Engineer: The target is a DNA-binding protein from Pseudomonas, and the sequence shown may be one domain of it.
Target sequence: MSSTQANFVTHPSKNGRDAHNLSSLMERLTTLISRDLARMDNDADIQSLASLTDDQLLLEVISKSATLRSAMDERQLKKELRRAKAKQEFYEDLKEFGGTVKAKDAAVLLNATRQTVNNHIKNGKLIGIKDGTDYLIPAFQFLETGKVNHLEEILGLMSKCAPITQCSFFMASMVDEGKPYEARISVLRRGPTQQELDYIKRDAKLLLSHTAS
Starting antibody Fv, heavy chain then light chain: VH: EVQLQESGPSLVKPSQTLSLTCSVTGDSVKDNIWSWIRKFPGNKLEYMGYIMPTGVTYYHPSLKSRISITRDTSKNQHYLQLSSVTTEDTATYYCANGELEYWGEGTLVTVSA VL: DIVLTQSPATLSVTPGDSVSLSCRASQSVGSYLHWYQQKSHESPRLLIKYASQSMSGIPSRFSGSGSGTDFTLSINSVETEDFGMYFCQQDYDNPDTFGGGTKLEIK

The two are predicted to dock like this:
Amino acid sequence: MSSTQANFVTHPSKNGRDAHNLSSLMERLTTLISRDLARMDNDADIQSLASLTDDQLLLEVISKSATLRSAMDERQLKKELRRAKAKQEFYEDLKEFGGTVKAKDAAVLLNATRQTVNNHIKNGKLIGIKDGTDYLIPAFQFLETGKVNHLEEILGLMSKCAPITQCSFFMASMVDEGKPYEARISVLRRGPTQQELDYIKRDAKLLLSHTAS
Amino acid sequence: EVQLQESGPSLVKPSQTLSLTCSVTGDSVKDNIWSWIRKFPGNKLEYMGYIMPTGVTYYHPSLKSRISITRDTSKNQHYLQLSSVTTEDTATYYCANGELEYWGEGTLVTVSA
Amino acid sequence: DIVLTQSPATLSVTPGDSVSLSCRASQSVGSYLHWYQQKSHESPRLLIKYASQSMSGIPSRFSGSGSGTDFTLSINSVETEDFGMYFCQQDYDNPDTFGGGTKLEIK
């Protein structure tokens, strides 16, 4: 009998009406989520959720909650979950290659204006991933001075591919005798041999042919 | 826990060079963007510039001829130098990370004869 | 430089009042506008990033809204600990710029 009874008095001030409504909504959401989490079968499911990013955690919890409430749209929920996991995995992979920079910072790296950066993205000379009203720009595209060599030419061979596909191409490994050895972007950054460059260009052309459905 | 602390002289004479050190704990200087900001009397904040993980710098155009931001990754420190100071450079100087989420405590630098 | 104009310059209120602080940008900054609190003898504290995203540990009475050129920081039921300076900052384009600040003071 050691619990301290705290007097949780919350009352609306004359300007607190919106805070009261938000507090009620937050309490309702917390209750729904707590009930659905309590129905999970084991600690491995809980540990798996705990390792997710905040965005992915939110989507996973919502998906599981909706599945528990209705089986009728399970296929749609699984599709959305797969999309969220793929997106999260992509950004985790991208972190290993330096993550992203903002357009203003890319302008500094190129010794150019923000408008020049935006124009390069629009013209396919630089990869930019649309995030709201601006771009997230993969950092692997830059050296200490300017862009990675051959970047614009190779992007031109993939001009119809989505930005995420273009990033994945550069992050994927070169292959020698069936064995992966080094990411394409890493080869480009260190200075490729002519043979390595020719293979990268060939693979870029094949990627466009494969995805032209 | 990222923590930043500015250090350096509190009084500098006109025409001299202001030199400040930012010591960082809980994060790596080599892996992040690090910024300098100053607050003038009258509560005006001015973003001075930053240094990227690559070593590339950006400086406010009004300071570009006088400012240098450098780092020593082995000491986990970054530095501000502002040359040819005048009394108009009297301000509280802050170091911060690139997203301006973590700030040092600030150090008041007075430029006076 | 993108100019951020904050209004009012000073706002005198009684604890319990709700207030709105304005920040207007000289050109669109999208959602790249952030709000800071600075109390006497303290460093700036990031309250709201990207116009409306509250930082961890910020009381729920603080909220941000707006996009483009017009932004608002709202404080519902001001508490005595909220008095101090409030700044907006943009990082859409270099150089980063700050507004002139709004002083929130006790009436």
């Amino acid at each position: 009998m050691s619990s301290t009874q705290a007097n949780f008095v919350t009352h609306p001030s004359k300007n607190g009406r919106d805070a009261h409504n938000l507090s009620s909504l937050m309490e309702r959401l917390t209750t729904l989520i707590s009930r659905d989490l309590a129905r999970m079968d084991n600690d491995a499911d809980i540990q798996s959720l705990a390792s997710l990013t905040d965005d992915q955690l939110l989507l996973e919890v919502i998906s599981k909650s909706a599945t528990l409430r209705s089986a009728m749209d399970e296929r749609q929920l699984k599709k959305e979950l797969r999309r969220a996991k793929a997106k999260q995995e992509f950004y985790e992979d991208l972190k290993e290659f330096g993550g992203t920079v903002k357009a203003k910072d890319a302008a500094v790296l190129l010794n150019a204006t923000r408008q020049t950066v935006n124009n390069h993205i629009k013209n396919g000379k630089l990869i930019g991933i649309k995030d709201g009203t601006d771009y997230l720009i993969p950092a692997f595209q830059f050296l200490e001075t300017g862009k990675v060599n051959h970047l614009e030419e190779i992007l031109g061979l993939m001009s119809k591919c989505a930005p995420i596909t273009q990033c994945s191409f550069f992050m994927a490994s070169m292959v020698d005798e069936g064995k992966p050895y080094e990411a394409r972007i890493s080869v480009l950054r260190r200075g490729p041999t002519q043979q390595e460059l020719d293979y990268i260009k060939r693979d870029a052309k094949l990627l466009l042919s494969h995805t032209a459905s | 826990e990222v923590q930043l602390q500015e250090s350096g002289p509190s009084l500098v004479k006109p025409s001299q060079t202001l030199s400040l050190t930012c010591s960082v704990t809980g994060d790596s200087v080599k892996d992040n963007i690090w910024s300098w900001i100053r607050k003038f009397p009258g509560n005006k904040l001015e973003y001075m510039g930053y240094i990227m993980p690559t070593g590339v710098t950006y400086y406010h155009p009004s300071l570009k001829s006088r400012i240098s931001i450098t780092r020593d990754t082995s000491k986990n420190q970054h530095y501000l130098q502002l040359s040819s100071v005048t009394t108009e450079d009297t301000a509280t100087y802050y170091c911060a990370n690139g997203e301006l989420e973590y700030w040092g405590e600030g150090t008041l630098v007075t430029v006076s004869a | 430089d993108i100019v951020l104009t904050q209004s009012p310059a000073t706002l005198s209120v009684t604890p319990g009042d709700s207030v709105s602080l304005s920040c207007r940008a000289s050109q669109s900054v999208g959602s790249y506008l952030h709000w800071y609190q600075q109390k006497s003898h303290e460093s700036p504290r990031l309250l709201i990033k990207y116009a409306s995203q509250s930082m961890s540990g910020i009381p729920s009475r603080f909220s941000g809204s707006g996009s483009g050129t017009d932004f608002t920081l709202s404080i519902n039921s001001v508490e005595t600990e909220d008095f101090g300076m409030y700044f907006c900052q943009q990082d859409y384009d270099n150089p980063d710029t700050f507004g002139g600040g709004t002083k929130l003071e006790i009436k």
No one has measured binding here: every structure and every effect discussed is computed. Numbering runs sequentially along each chain, and each mutant is compared with the parent, meaning the best design so far. Sort heavy-chain Val56Asn into one of three bins: stronger binder, weaker binder, or no change.

Analyst: Weaker binder, by a large predicted margin, so the starting design remains the parent. Heavy-chain Val56 sits in CDR-H2 and packs against target Leu109, a greasy partner for a greasy side chain. Asn56 has no reliably modelled placement, so its contacts can't be read. A likely reason for the loss is that a polar amide suits Leu109 less well than valine does.

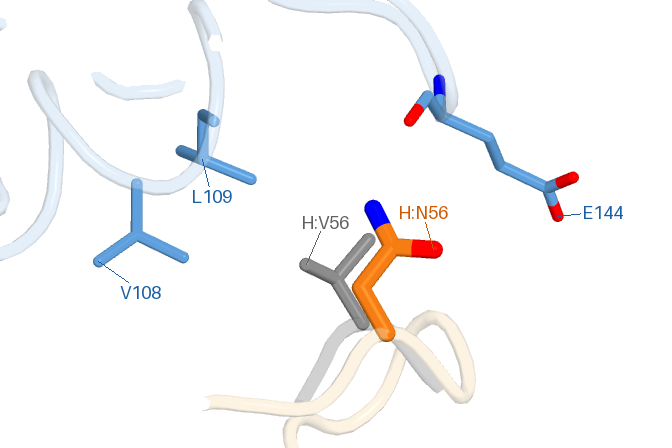
Close-up of heavy-chain Val56Asn near target Val108, Leu109 and Glu144, with the old side chain in gray, the new one in orange and the target's residues in blue. In every panel, a dashed line is a polar contact in that particular model; only those that persist from model to model count as bonds in the text.

Engineer: Would heavy-chain Thr54Gly, also in CDR-H2, disrupt binding to the target?

Analyst: No, it is predicted to enhance binding, and this mutant becomes the parent. Thr54 only grazes target Leu109 and Glu144, and Gly54 only grazes Glu144, so little is given up directly. The pose shifts, and heavy-chain Met52 loses its packing on target Asp105. None of that explains a gain. Glycine's extra flexibility may let the loop settle better, but that is only an inference.

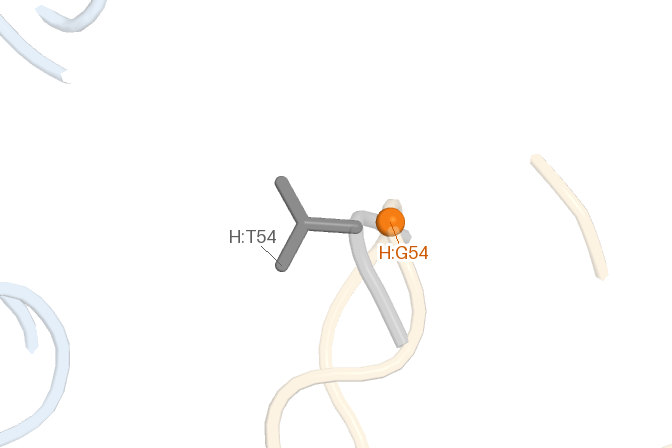
Close-up of heavy-chain Thr54Gly, with no target residue close enough to be drawn.

Engineer: True or false: the heavy-chain Glu99Tyr mutant would outperform the parent in binding the target.

Analyst: False, it is predicted to underperform, and the parent stays. Glu99 is in CDR-H3 and makes no steady contact with the target. Tyr99 does make one, packing on target Lys102 as the pose shifts. The contact list therefore doesn't explain the loss. The swap does remove a negative charge from the neighborhood of a lysine, which may matter.

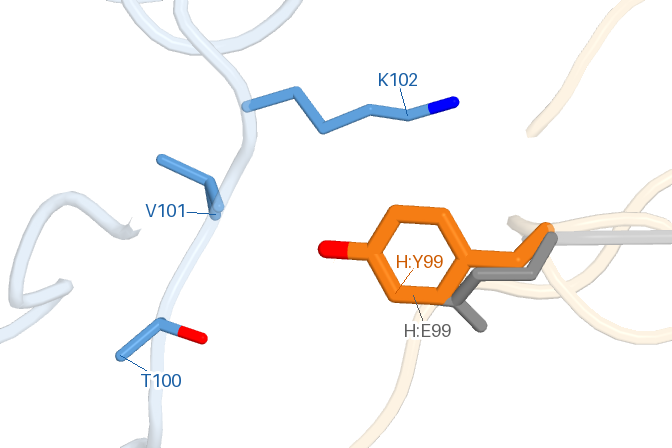
Close-up of heavy-chain Glu99Tyr near target Thr100, Val101 and Lys102.

Engineer: Next is a group: heavy-chain Tyr50His/Met52Leu/Gly54Thr in CDR-H2, with light-chain Tyr32Asn in CDR-L1. Would you be able to tell me whether it damages the interface between this binder and the target?

Analyst: No, it likely benefits binding, according to the prediction, and the group is carried forward. His50 keeps Tyr50's hydrogen bond to target Asp105 and also packs on it. Leu52 still packs on Leu109, trading Val108 for Asp105. Thr54, back again, now packs on target Leu109 and Phe142 instead of missing them. On the light chain, Asn32 gives up Tyr32's packing on Lys102 and Asp134 for a hydrogen bond to Asp134.

The pose shifts too. Heavy-chain Asp27 gains a salt bridge with target Lys95, while light-chain Tyr92 loses a hydrogen bond to Arg114. The added contacts around CDR-H2 may help, but no single swap can be credited.

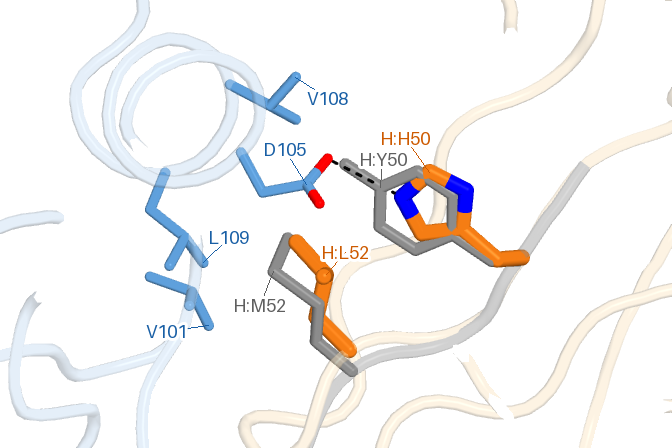
Close-up of heavy-chain Tyr50His and Met52Leu near target Val101, Asp105, Val108 and Leu109.

Engineer: Sort heavy-chain Pro53Gln (CDR-H2) with light-chain Tyr50Asn (CDR-L2) into one of three bins: stronger binder, weaker binder, or no change.

Analyst: Stronger binder, by prediction, and this mutant is the new parent. Pro53 packs on target Ala139. Gln53 keeps that packing, and its side chain adds hydrogen bonds to the backbone of target Gly98 and Thr100. Light-chain Tyr50 has a hydrogen bond to Lys102, which Asn50 loses, leaving only light touches on Lys102 and Asp131. Gln53's polar reach plausibly outweighs that loss, though the swaps aren't tested apart.

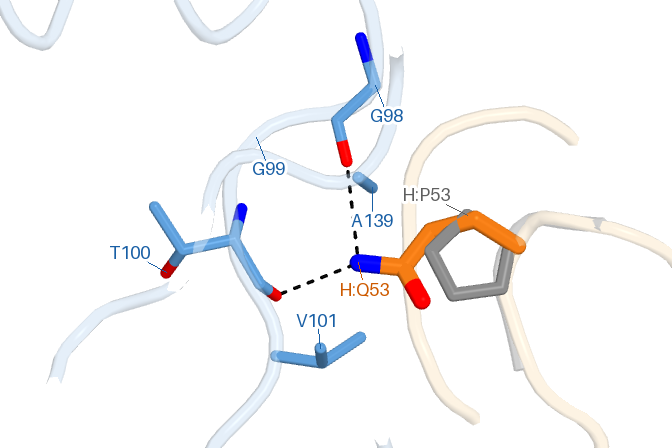
Close-up of heavy-chain Pro53Gln near target Gly98, Gly99, Thr100, Val101 and Ala139.

Engineer: Would heavy-chain Asp27Asn/Ile33Gly, both in CDR-H1, disrupt binding to the target?

Analyst: Yes, binding is predicted to be disrupted, so the parent is kept. Asp27 forms a salt bridge with target Lys95; Asn27 has no charge to offer and makes no steady contact. Ile33 grazes Thr100, Val101 and Asp105, and Gly33 makes no steady contact at all. As the pose shifts, heavy-chain Asn32 loses its hydrogen bond to Lys95, and Thr54 loses its packing on Leu109 and Phe142. Losing the charge pair is a reasonable suspect, but Ile33Gly could share the blame.

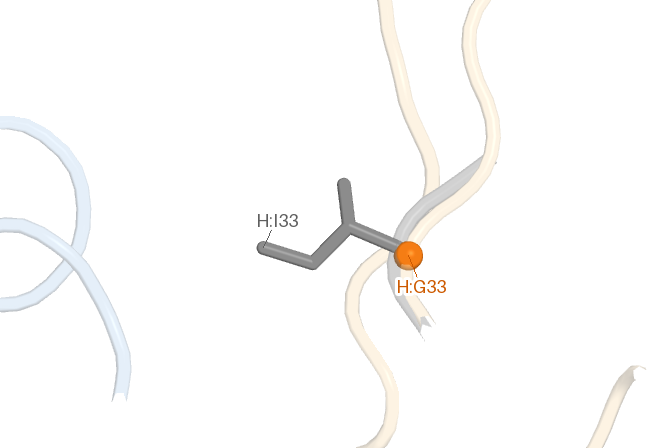
Close-up of heavy-chain Ile33Gly, with no target residue close enough to be drawn.

Engineer: True or false: the light-chain Tyr92Trp/Asn94Glu mutant, changed in CDR-L3, would outperform the parent in binding the target.

Analyst: False, it is predicted to underperform badly, and the parent stands. Trp92 keeps what Tyr92 has, a backbone hydrogen bond to target Arg114 and packing on it. Position 94 changes more. Asn94 hydrogen-bonds to the Lys104 backbone and to Asp105 while packing on Lys104. Glu94 keeps only the packing, and its negative charge lies close to that of Asp105. Repulsion there may contribute, but the pose also shifts and weakens CDR-H2 packing, so the swaps can't be separated.

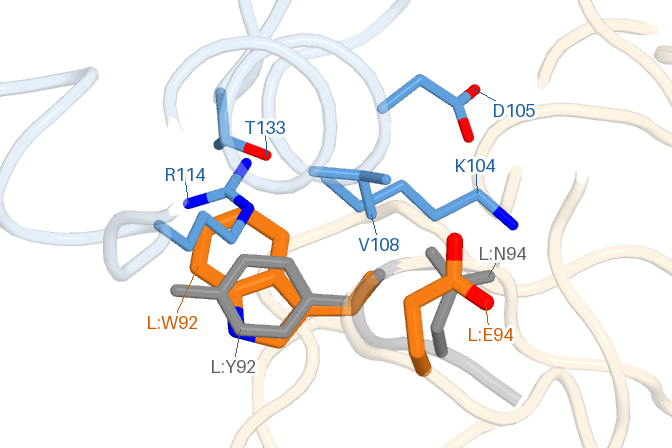
Close-up of light-chain Tyr92Trp and Asn94Glu near target Lys104, Asp105, Val108, Arg114 and Thr133.

Engineer: Would you be able to tell me whether heavy-chain Asn32Arg/Leu52Tyr, in CDR-H1 and CDR-H2, damages the interface?

Analyst: No, binding likely holds: the prediction is about level, so the parent is retained. Asn32 hydrogen-bonds to target Lys95. Arg32 hydrogen-bonds to that lysine's backbone instead and packs on it. Tyr52 keeps Leu52's packing on Asp105 and Leu109, and adds packing on Val108 and a hydrogen bond to Asp105. Against that, heavy-chain Asp27 loses its salt bridge with Lys95, and His50 loses its contacts with Asp105. The gains and losses may roughly cancel.

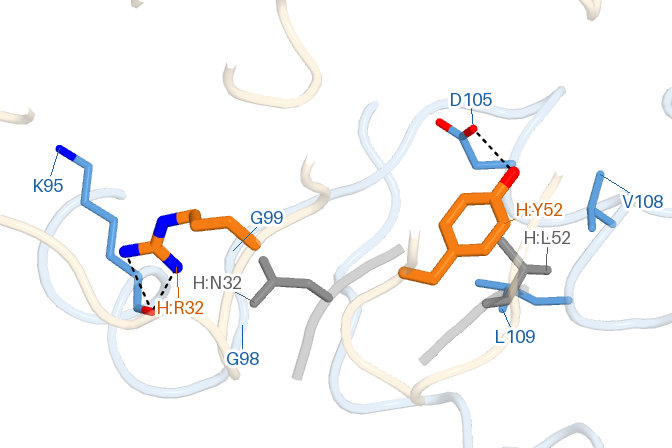
Close-up of heavy-chain Asn32Arg and Leu52Tyr near target Lys95, Gly98, Gly99, Asp105, Val108 and Leu109.

Engineer: Sort heavy-chain Gln53Asn into one of three bins: stronger binder, weaker binder, or no change.

Analyst: Weaker binder, by prediction, and Gln53 stays in the parent. Asn53 keeps the side-chain hydrogen bonds to the backbone of target Gly98 and Thr100 but loses the packing on Ala139. Asparagine has the same amide on a shorter side chain, which probably explains the lost packing. Elsewhere, Thr54 no longer packs on Phe142, and light-chain Asp93 loses a salt bridge with Arg114 while Tyr92 gains a hydrogen bond to it. This swap is tested alone, so the predicted loss belongs to it.

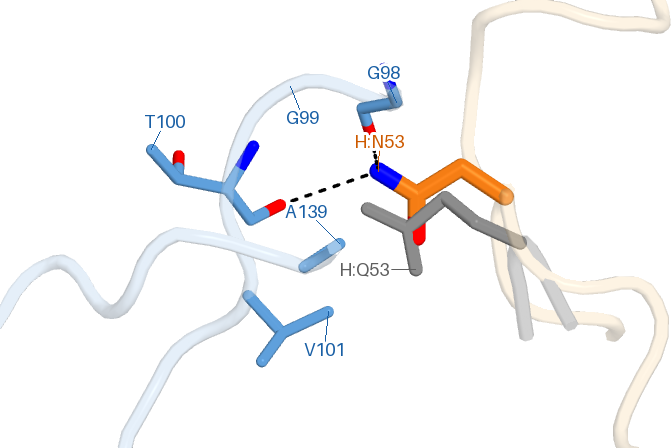
Close-up of heavy-chain Gln53Asn near target Gly98, Gly99, Thr100, Val101 and Ala139.

Engineer: Would heavy-chain Ile33Leu/Gly55Arg, in CDR-H1 and CDR-H2, disrupt binding to the target?

Analyst: Yes, disruption is what the prediction shows, and the parent remains. Leu33 grazes only Asp105, where Ile33 also touches Thr100 and Val101. Arg55 merely grazes target Glu144, as Gly55 does, so its positive charge gains no steady partner. Heavy-chain Asn32 also loses its hydrogen bond to Lys95. That loss may matter, but the contacts don't show which swap is responsible.

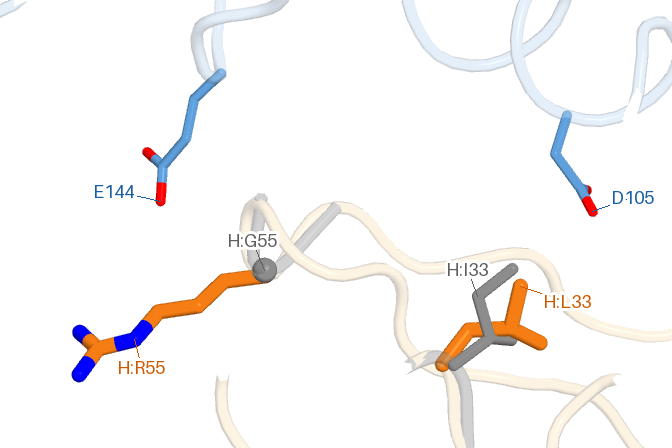
Close-up of heavy-chain Ile33Leu and Gly55Arg near target Asp105 and Glu144.

Engineer: True or false: a mutant with heavy-chain Asn32Asp/Val56Lys and light-chain His34Trp/Tyr92Asp would outperform the parent. These sit in CDR-H1, CDR-H2, CDR-L1 and CDR-L3.

Analyst: False, it is predicted to fall far short, and the parent is unchanged. Asp32 loses Asn32's hydrogen bond to Lys95. Lys56 still packs on Leu109 and hydrogen-bonds to the Val108 backbone, but no longer packs on Glu144. Light-chain Trp34 grazes Lys102 much as His34 does. Asp92 forms a salt bridge with Arg114 but gives up Tyr92's packing and backbone hydrogen bond. Light-chain Leu11 also loses its packing on target Gln5 and Phe8. The new polar contacts evidently don't compensate, and the blame can't be divided.

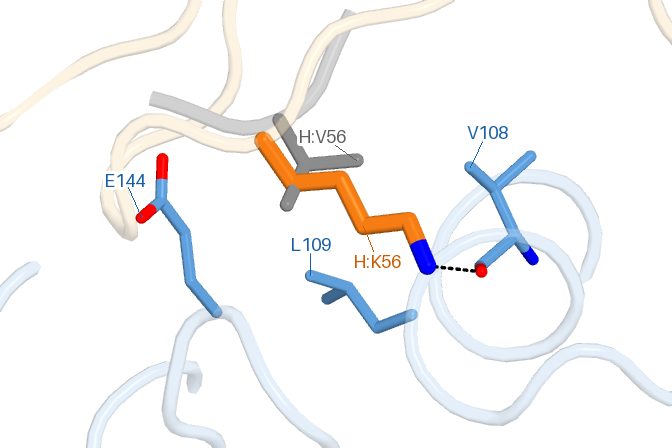
Close-up of heavy-chain Val56Lys near target Val108, Leu109 and Glu144.

Engineer: Now heavy-chain Asp27Tyr/Asn32Thr in CDR-H1 with light-chain Asn32Gly/His34Tyr in CDR-L1. Would you be able to tell me whether the group damages the interface?

Analyst: Yes, binding likely suffers, by prediction, and the parent is kept. Tyr27 only grazes target Lys95, so Asp27's salt bridge is gone, and Thr32 loses the hydrogen bond to the same lysine. On the light chain, Gly32 has no side chain to replace Asn32's hydrogen bond and packing on Asp134. Tyr34 does gain a hydrogen bond to Lys102. The lost polar contacts with Lys95 and Asp134 probably outweigh it, though the swaps come as a set.

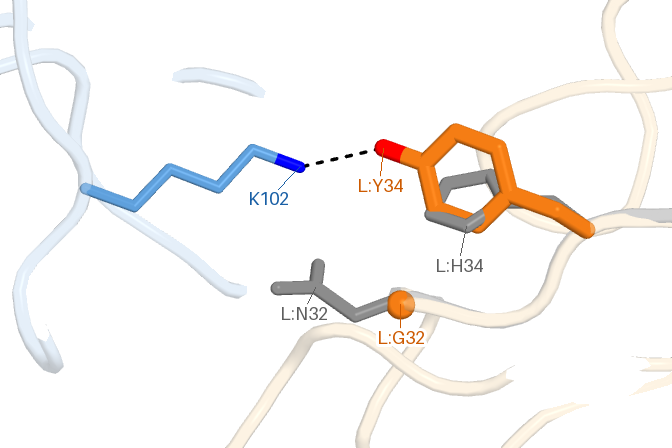
Close-up of light-chain Asn32Gly and His34Tyr near target Lys102.

Engineer: Sort heavy-chain His50Tyr/Gln53Pro/Thr54Asn, with light-chain Asn32Ser, into one of three bins: stronger binder, weaker binder, or no change.

Analyst: Weaker binder, with a large predicted drop, so the parent stays. Tyr50 matches His50, keeping the hydrogen bond and packing on target Asp105. Pro53 loses all of Gln53's steady contacts. Asn54 merely grazes a region where Thr54 packs on Leu109, Phe142 and Leu143, and light-chain Ser32 only grazes Asp134. The binder also adopts a different pose, so the damage can't be pinned to one position. Losing Gln53's amide is one plausible factor.

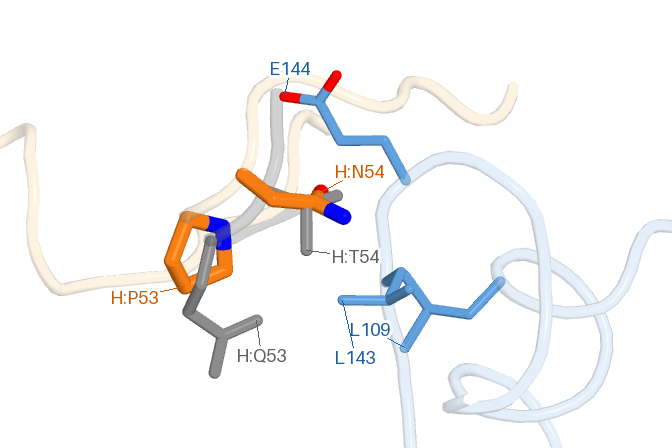
Close-up of heavy-chain Gln53Pro and Thr54Asn near target Leu109, Leu143 and Glu144.

Engineer: Would light-chain Ser31Thr/Tyr92Val/Asn94Gly/Asp96Ser, spanning CDR-L1 and CDR-L3, disrupt binding to the target?

Analyst: Yes, binding is predicted to be severely disrupted, and the parent holds. Thr31 actually adds contacts with target Thr133. Val92 keeps the backbone hydrogen bond to Arg114 but not Tyr92's packing. Gly94 retains only a backbone hydrogen bond to Lys104, and Ser96 loses Asp96's salt bridge with that lysine. Light-chain Asp91 picks up a salt bridge with Lys104, yet the prediction still falls. Fewer side-chain contacts in CDR-L3 may be the cause, without singling out a swap.

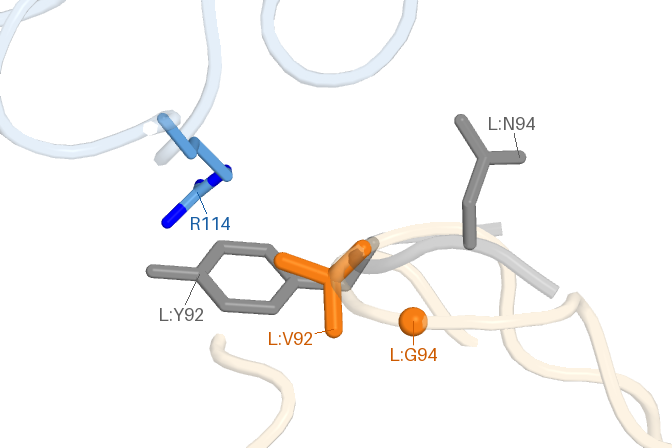
Close-up of light-chain Tyr92Val and Asn94Gly near target Arg114.

Engineer: True or false: heavy-chain Thr54His/Gly55Met/Thr57Ile in CDR-H2, with light-chain Asn32Arg in CDR-L1, would outperform the parent.

Analyst: False, it is predicted to underperform by a wide margin, and the parent is not replaced. His54 loses Thr54's packing on target Leu109, Phe142 and Leu143. Met55 and Ile57 do add packing, including on Leu109. Light-chain Arg32 packs on Lys102 and Asp134 but puts its positive charge near that of Lys102, a likely source of strain. The pose shifts and the Asp27 salt bridge with Lys95 disappears, so the cause stays shared.

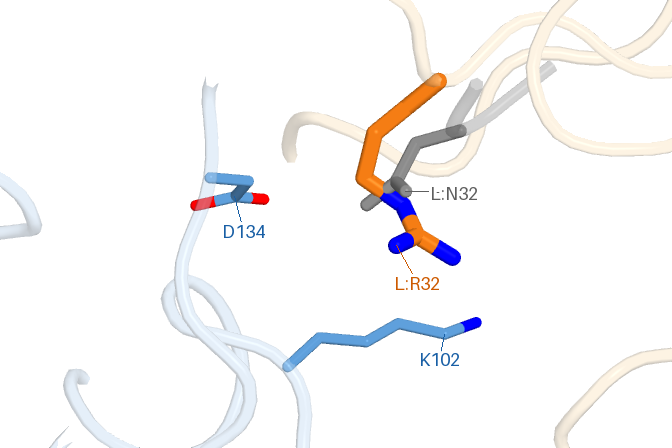
Close-up of light-chain Asn32Arg near target Lys102 and Asp134.

Engineer: Which design is the overall best, then?

Analyst: The one that brought in heavy-chain Pro53Gln and light-chain Tyr50Asn. Relative to the start, it carries heavy-chain Tyr50His/Met52Leu/Pro53Gln and light-chain Tyr32Asn/Tyr50Asn, with Thr54 restored. It is predicted to bind far better than the starting design.
Final design, heavy chain then light chain: VH: EVQLQESGPSLVKPSQTLSLTCSVTGDSVKDNIWSWIRKFPGNKLEYMGHILQTGVTYYHPSLKSRISITRDTSKNQHYLQLSSVTTEDTATYYCANGELEYWGEGTLVTVSA VL: DIVLTQSPATLSVTPGDSVSLSCRASQSVGSNLHWYQQKSHESPRLLIKNASQSMSGIPSRFSGSGSGTDFTLSINSVETEDFGMYFCQQDYDNPDTFGGGTKLEIK

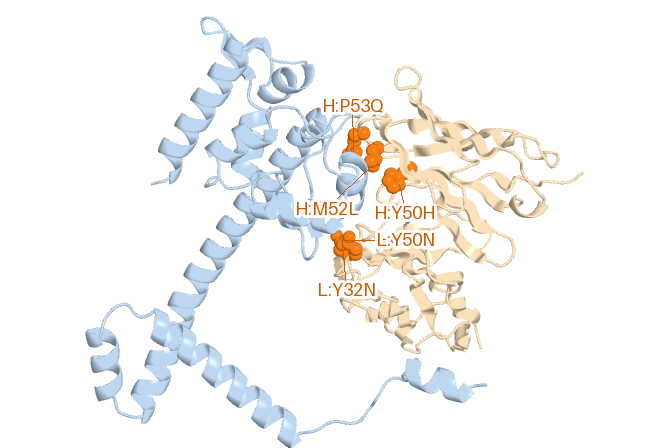
The whole final complex, with the target in pale blue, the binder in pale orange and the side chains that differ from the start as orange spheres.

Engineer: What does this target want from a binder?

Analyst: The predictions favor a CDR-H2 that mixes greasy and polar side chains. Position 56 favors valine against Leu109: asparagine alone is predicted to cost a lot, and lysine appears only in a losing group. Position 53 favors glutamine, long enough to reach the Gly98 and Thr100 backbone while packing on Ala139. Asparagine alone does worse there. Thr54 suits the Leu109 and Phe142 patch in the current pose, although glycine helped in the earlier one. Position 52 tolerates leucine or perhaps tyrosine, and position 50 needs a partner for Asp105, which histidine or tyrosine can provide.

In CDR-H1, Asp27 and Asn32 both engage Lys95. Replacing Asp27 coincides with losses, but Arg32 comes with a level result even without the Asp27 salt bridge, so that bridge may not be essential.

On the light chain, the positive target residues Lys102, Lys104 and Arg114 favor the acids at 91, 93 and 96. Acid isn't welcome everywhere, though: Glu94 sits too near Asp105, where Asn94 fits. Tyr92 and light-chain Asn32 look worth keeping, though their replacements were tried only in groups.

What to avoid is losing the packing on Leu109 and Ala139, placing like charges together, and assuming that a new contact means better binding. Glu99Tyr gains one and is still predicted to bind worse.